Side-chain swaps in a nanobody against a Paracoccus lysozyme inhibitor domain

A methionine lay exposed on a β-strand of the target, a greasy spot among largely polar neighbours, and the nanobody was modelled lying across it. The target was a C-type lysozyme inhibitor domain-containing protein from Paracoccus. Every structure and every effect on binding described here was computed, and none was measured.

Target sequence: MKLHILPAALFPVLLLTACQAPPTSPRPTGQLPFMGSWDCGATTMTFTPDSYQPSVDAQPMTIRSFSTQNRVTTMTLDDGAVIEVQSQNDNQINWMSQSTGDSFVCTRIAG

Starting nanobody (VHH): QLQLVESGGGLVQAGGSLRLSCTASGSADQMGWFRQGPGKEREFVAVIATANGWTYYVDSVKGRFTISRDNAKNTLYLQMNSLKSEDTAVYYCAAKTRESTIYRYWGKGTRVTVSS

Predicted structure:
Amino acid sequence: MKLHILPAALFPVLLLTACQAPPTSPRPTGQLPFMGSWDCGATTMTFTPDSYQPSVDAQPMTIRSFSTQNRVTTMTLDDGAVIEVQSQNDNQINWMSQSTGDSFVCTRIAG
Amino acid sequence: QLQLVESGGGLVQAGGSLRLSCTASGSADQMGWFRQGPGKEREFVAVIATANGWTYYVDSVKGRFTISRDNAKNTLYLQMNSLKSEDTAVYYCAAKTRESTIYRYWGKGTRVTVSS
Repeated sequence: MKLHILPAALFPVLLLTACQAPPTSPRPTGQLPFMGSWDCGATTMTFTPDSYQPSVDAQPMTIRSFSTQNRVTTMTLDDGAVIEVQSQNDNQINWMSQSTGDSFVCTRIAG
Repeated sequence: QLQLVESGGGLVQAGGSLRLSCTASGSADQMGWFRQGPGKEREFVAVIATANGWTYYVDSVKGRFTISRDNAKNTLYLQMNSLKSEDTAVYYCAAKTRESTIYRYWGKGTRVTVSS
């Protein structure tokens, strides 16, 4: 992977009070591209690293496992449901339930 | 209010091909094919998104079936090649609008029988 050879991004977390301030903290490079909130028409969905909220009024569900292949991430939820997310670009995802065949094309909500 | 009418089903020998059509009375956000084989639950086969052309297939049909859409005719197609006896089913066209969380519109189905 050549990406770890490009140290243009700079980093602190547990900041020490050193005389020279370090550059800004890097963003986590392993974060999945579909994290955040999405307008899916009939519903607004929110993904965090550990949870999936299928609508604004629903309780978040724990994501029990992830598997990503070829920009498609398959997630098993705490109720046993299996969903897939594919990022089309930074602002658009395709969402699919393997359990039901239901699907959405969703647009990122800026925030 | 969205009406879906399937056609193109029939009897075909294993290894053969068949093309299903589904004419819609209006536009939809997602359209797809589902099937129900003898004694089985209805299962997802393929879906296409109208906005960006994204497609998704159940693993058992990948490489053999192709979903496509003619936007001018509001017609969804399923090209089925290399048919197997396990593809025998009633095939349903389904559609979802952007306001719906589920596929609410279904055709009456078209029967496909694959003989050995």

Residues are numbered sequentially along each chain, not by an antibody scheme. In the starting model the methionine, M96, lay against nanobody F44 and Y56. Nanobody N52 and W54 met the polar strand residues nearby, Q30, K96 and Y103 gathered around target S103, and R98 reached toward target D39 and the loop after it.

1. W54P/R98V seemed to diminish predicted affinity. Nanobody W54 had hydrogen-bonded to target Q86 and rested on N94, while R98 had bonded to the backbone of target D39 and V105. Neither new side chain can donate a hydrogen bond, but the candidate could not be placed reliably on the target, and the loss could not be divided between the swaps.

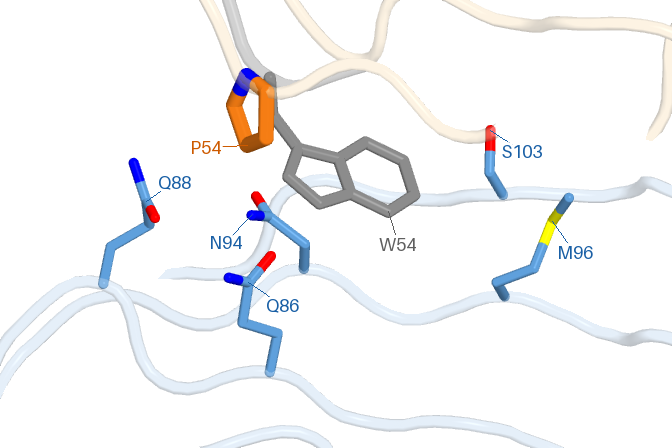
W54P laid onto the earlier pose near target Q86, N94 and M96, with the old side chain gray, the new one orange and target residues blue. In every panel, a dashed line is a polar contact in that particular model; only those that persist from model to model count as bonds in the text.

2. The modelled interaction between the target and the R98P variant suffered relative to the start. Besides reaching target D39 and V105, the arginine had lain against G41 and shared a main-chain hydrogen bond with A42. No dependable pose emerged, but proline lacks both the long donor side chain and a backbone NH, so it probably suited this loop poorly.

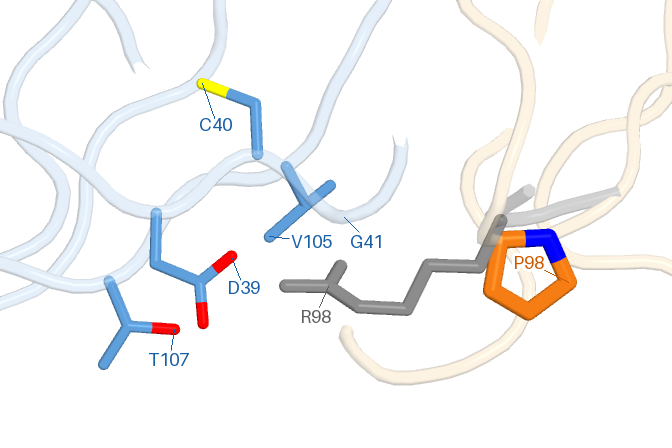
R98P laid onto the earlier pose, beside target D39, C40, G41 and V105.

3. In the A49I variant, predicted recognition of the target was poorer than in the starting design. Nanobody A49 had only grazed target V105. A larger, branched side chain may have crowded the interface or the nanobody's own neighbouring residues, though the candidate's position was too uncertain to tell.

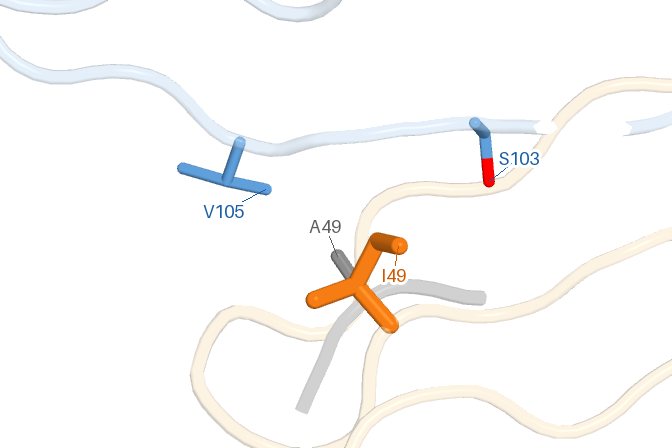
A49I beside target S103 and V105.

4. N52D/T101Q appeared to weaken computed binding and left the docking unresolved. Nanobody N52 had hydrogen-bonded to target Q92 and N94, and T101 had sat against target A42 and F104. Aspartate gives up the amide donor and adds a charge, while glutamine replaces a compact side chain with a long polar one. Either could have been responsible.

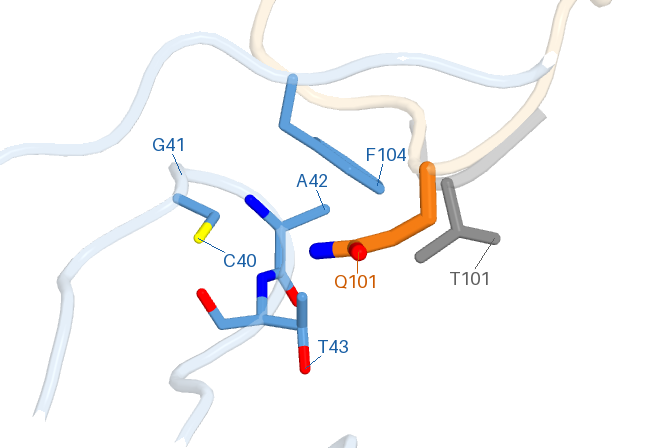
T101Q laid onto the earlier pose, near target G41, A42 and F104.

5. The predicted interaction with the target suffered in the W54E variant. Glutamate offers neither the indole NH nor the broad ring of the tryptophan that had bonded to target Q86 and covered N94. With no trustworthy pose to inspect, the likeliest reading was that this patch, polar as it is, preferred a large flat partner.

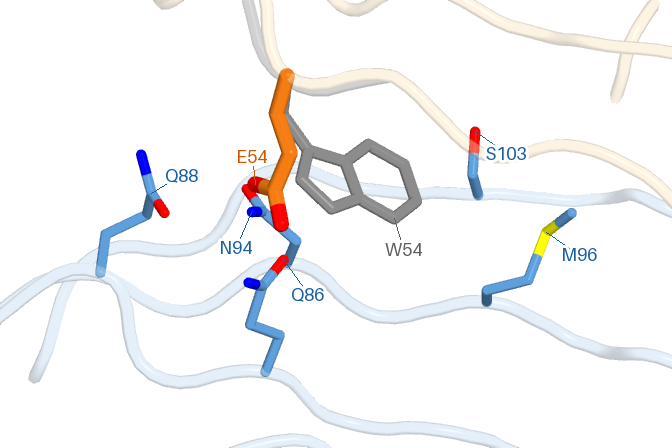
W54E laid onto the earlier pose, among target Q86, Q88, N94 and M96.

6. With Q30N, modelled recognition fell below that of the start. Nanobody Q30 had both leaned on target S103 and hydrogen-bonded to it. Asparagine keeps the amide but is a methylene shorter, so lost reach or lost nonpolar surface may have mattered. Its own contacts could not be established.

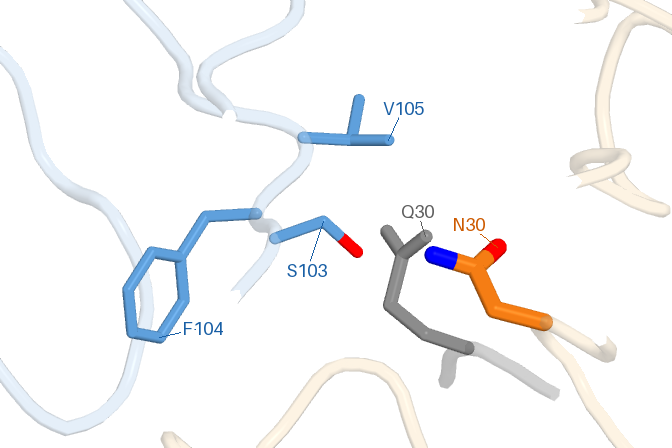
Q30N beside target S103, F104 and V105.

7. D29I seemed to lower the expected affinity. Nanobody D29 had made no lasting contact with the target, and the candidate settled into no reliable arrangement, so the contacts did not explain this result.

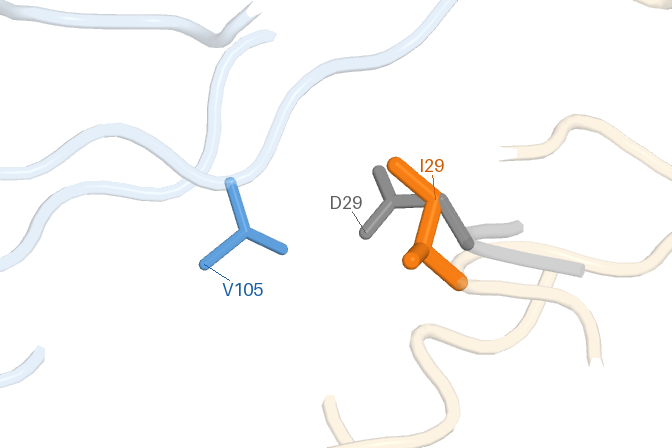
D29I with target V105.

8. The computed interaction between the target and the V47S/W54G variant weakened. Nanobody V47 had merely brushed target M96 and S103, whereas W54 had engaged Q86 and N94. Glycine removed that side chain entirely and serine made a framework position more polar. The pose was uncertain, and neither swap was tested alone.

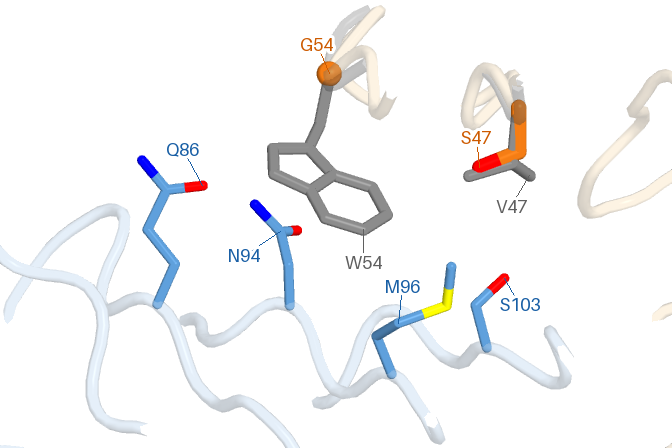
V47S and W54G laid onto the earlier pose, with target Q86, N94, M96 and S103.

9. In the Y56N/Y103K variant, recognition was predicted to be poorer than at the start. Nanobody Y56 had lain against target E84 and M96 and hydrogen-bonded to the glutamate, while Y103 had bonded to target S103. Asparagine may have been too short for the first job, or lysine too flexible and charged for the second. No convincing complex was available to separate these ideas.

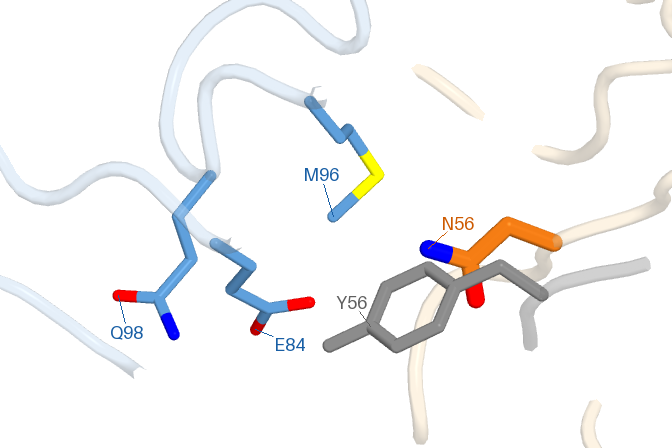
Y56N near target E84, M96 and Q98.

10. R98T appeared to reduce modelled affinity. Threonine, unlike proline, keeps an ordinary backbone and can donate a hydrogen bond, yet the candidate again found no secure placement. Its short side chain probably could not span the backbone groups of target D39 and V105 as arginine had.

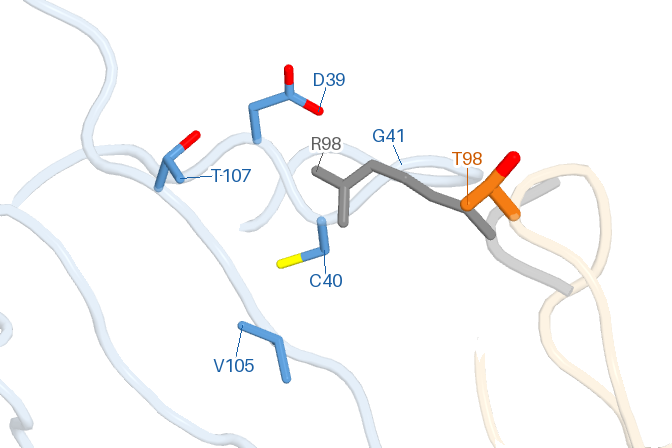
R98T beside target D39, G41 and V105.

11. The predicted interaction between the target and the W54S/R98K variant suffered. Serine removed the ring that had covered target N94, and lysine replaced the arginine that had bonded to the target backbone at D39 and V105. Keeping a donor at one position and a positive charge at the other was apparently not enough, though the new contacts remained undefined.

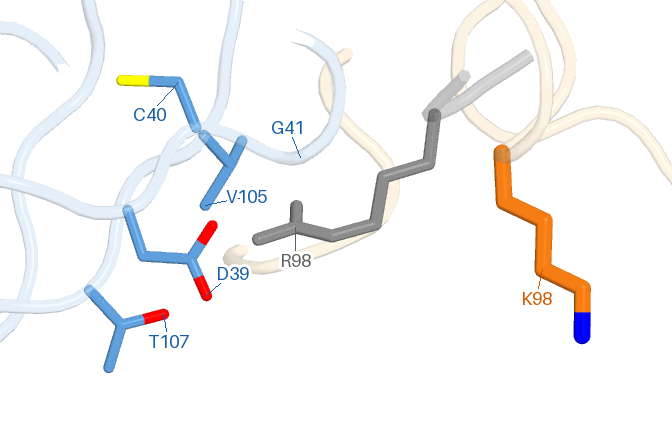
R98K laid onto the earlier pose, near target D39, G41 and V105.

12. With R98K alone, computed recognition was poorer than in the starting design, still the best so far. Even this conservative swap left the binding geometry in doubt. That suggested the target backbone around D39 and V105 called for more than charge, most likely arginine's flat guanidinium, which can donate hydrogen bonds across a wider span.

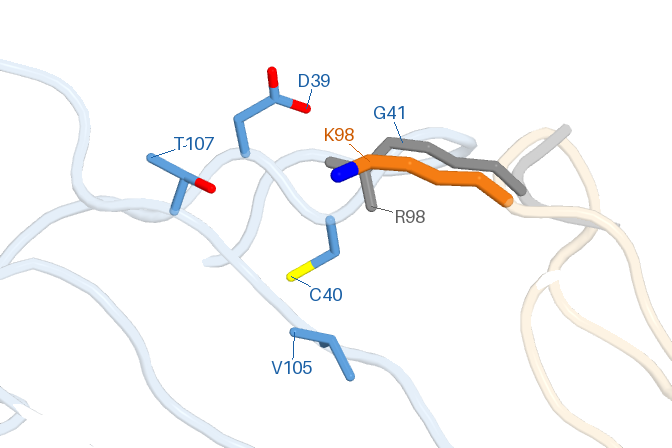
R98K with target D39, C40, G41 and V105.

13. Q30I seemed to enhance predicted affinity greatly, and the candidate became the best design so far. Nanobody residue 30 gave up its hydrogen bond to target S103, but the isoleucine nestled against both S103 and F104. Nanobody Y103 also gained a hydrogen bond to the backbone of target G101. Taken with Q30N, this suggested that nonpolar packing was worth more here than an amide, which must shed water to enter an interface.

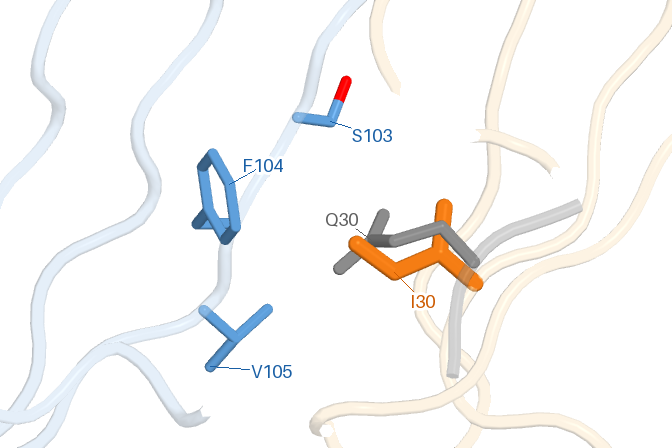
Q30I beside target S103, F104 and V105.

14. When W54S was added to the Q30I design, the modelled interaction suffered badly. In that background the tryptophan had bonded to target Q86 and spread over N94, M96 and S103. Serine could cover little of that surface, which plausibly explained why no credible pose survived. W54 was retained.

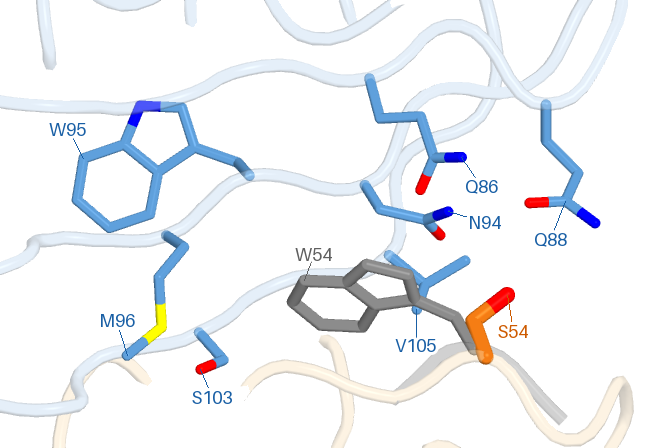
W54S laid onto the earlier pose, among target Q86, N94, M96 and S103.

15. In the I102S variant, predicted recognition was improved over the Q30I design, and the swap was carried forward. Nanobody I102 had no persistent target partner, and the serine only just reached target D102. A small hydroxyl group may be a better neighbour for a carboxylate than a bulky hydrocarbon, but so faint a contact did not really explain the gain.

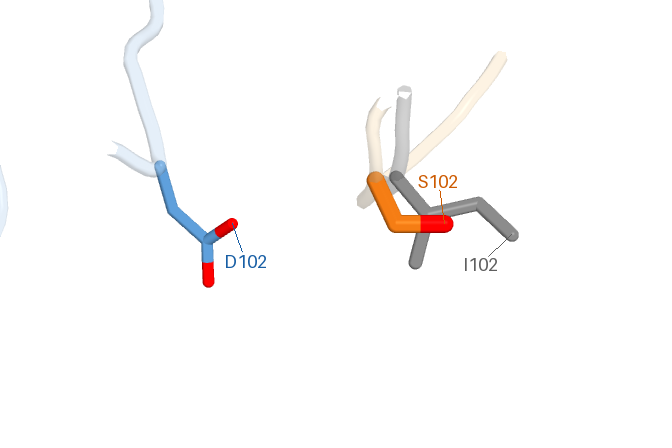
Nanobody I102S beside target D102.

16. A51G/Y56R appeared to raise computed affinity above that of Q30I/I102S, and both swaps were kept. Nanobody R56 replaced the tyrosine's hydrogen bond to target E84 with a salt bridge, stayed against M96 and also reached V72. Arginine seemed well matched, with a charged tip for the acid and an aliphatic stem for its nonpolar neighbours. Elsewhere, nanobody Y103 settled onto target G101 and I30 lost touch with target F104. Nanobody residue 51 made no consistent contact before or after, but glycine could have altered its loop, so the gain belonged to the pair.

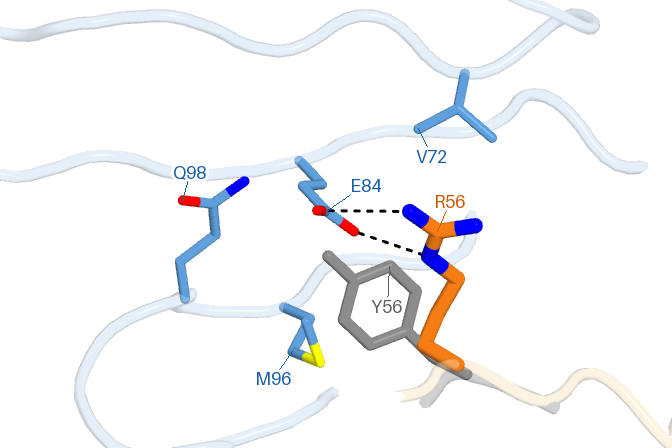
Y56R among target V72, E84, M96 and Q98.

17. The predicted interaction between the target and the E99D variant was essentially unaffected. Nanobody E99 had skimmed target G41 and A42, and the shorter aspartate skimmed only A42. Trimming a marginal side chain while keeping its charge apparently mattered little, and the best design so far kept E99.

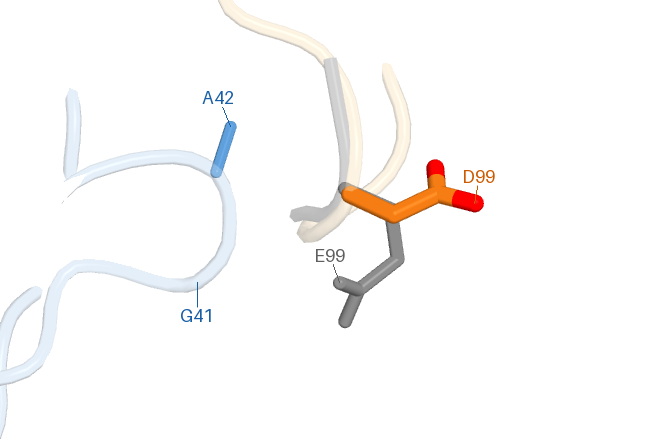
E99D near target G41 and A42.

18. In the R98V variant, modelled recognition was far poorer than in the best design so far. There, the arginine had formed a salt bridge with target D39, bonded to its backbone and lain along C40 and G41. Valine preserved only the main-chain hydrogen bond to target A42, and nanobody Y103 also lost its packing against target G101. Because the main-chain bond survived, the loss pointed to the arginine side chain itself.

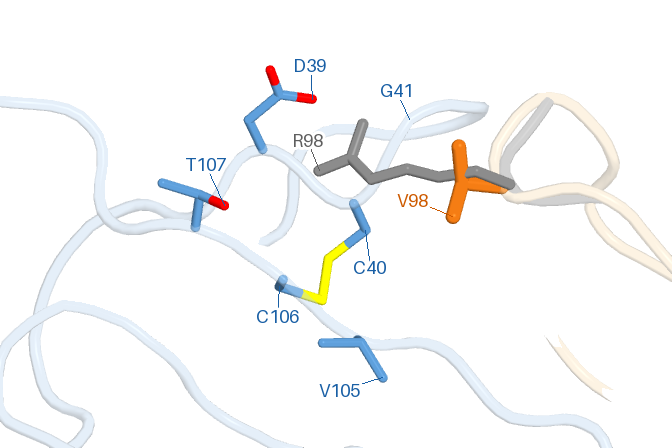
R98V beside target D39, C40, G41 and V105.

The best design overall carried Q30I/A51G/Y56R/I102S. Its interface was modelled with confidence, and it was predicted to bind far better than the start.

Final nanobody: QLQLVESGGGLVQAGGSLRLSCTASGSADIMGWFRQGPGKEREFVAVIATGNGWTRYVDSVKGRFTISRDNAKNTLYLQMNSLKSEDTAVYYCAAKTRESTSYRYWGKGTRVTVSS

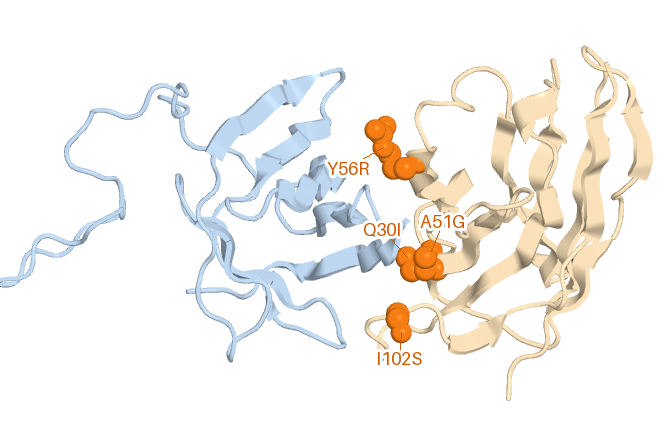
The final complex, with the target pale blue, the nanobody pale orange and the side chains that differ from the start as orange spheres.

Against this target, the predictions most consistently favored tryptophan at nanobody position 54, covering target N94, M96 and S103 while bonding to Q86, and arginine at 98, engaging target D39 and the adjoining loop. At position 30 they favored a branched hydrophobe against target S103 over either amide. Arginine at 56 suited the acidic and nonpolar patch of target E84, V72 and M96, though it was tested only together with glycine at 51. At the fringe, serine was preferred to isoleucine at nanobody 102, and either acid served at 99.

The rest of the final interface came from nanobody F44 on target M96 and G101, N52 bonding to Q92 and N94, K96 to the S103 backbone, T101 on F104, and Y103 on G101, although none of these was swapped alone. The predictions disfavored isoleucine at nanobody 29 or 49, a small or acidic residue or proline at 54, and every replacement tried for R98, even lysine.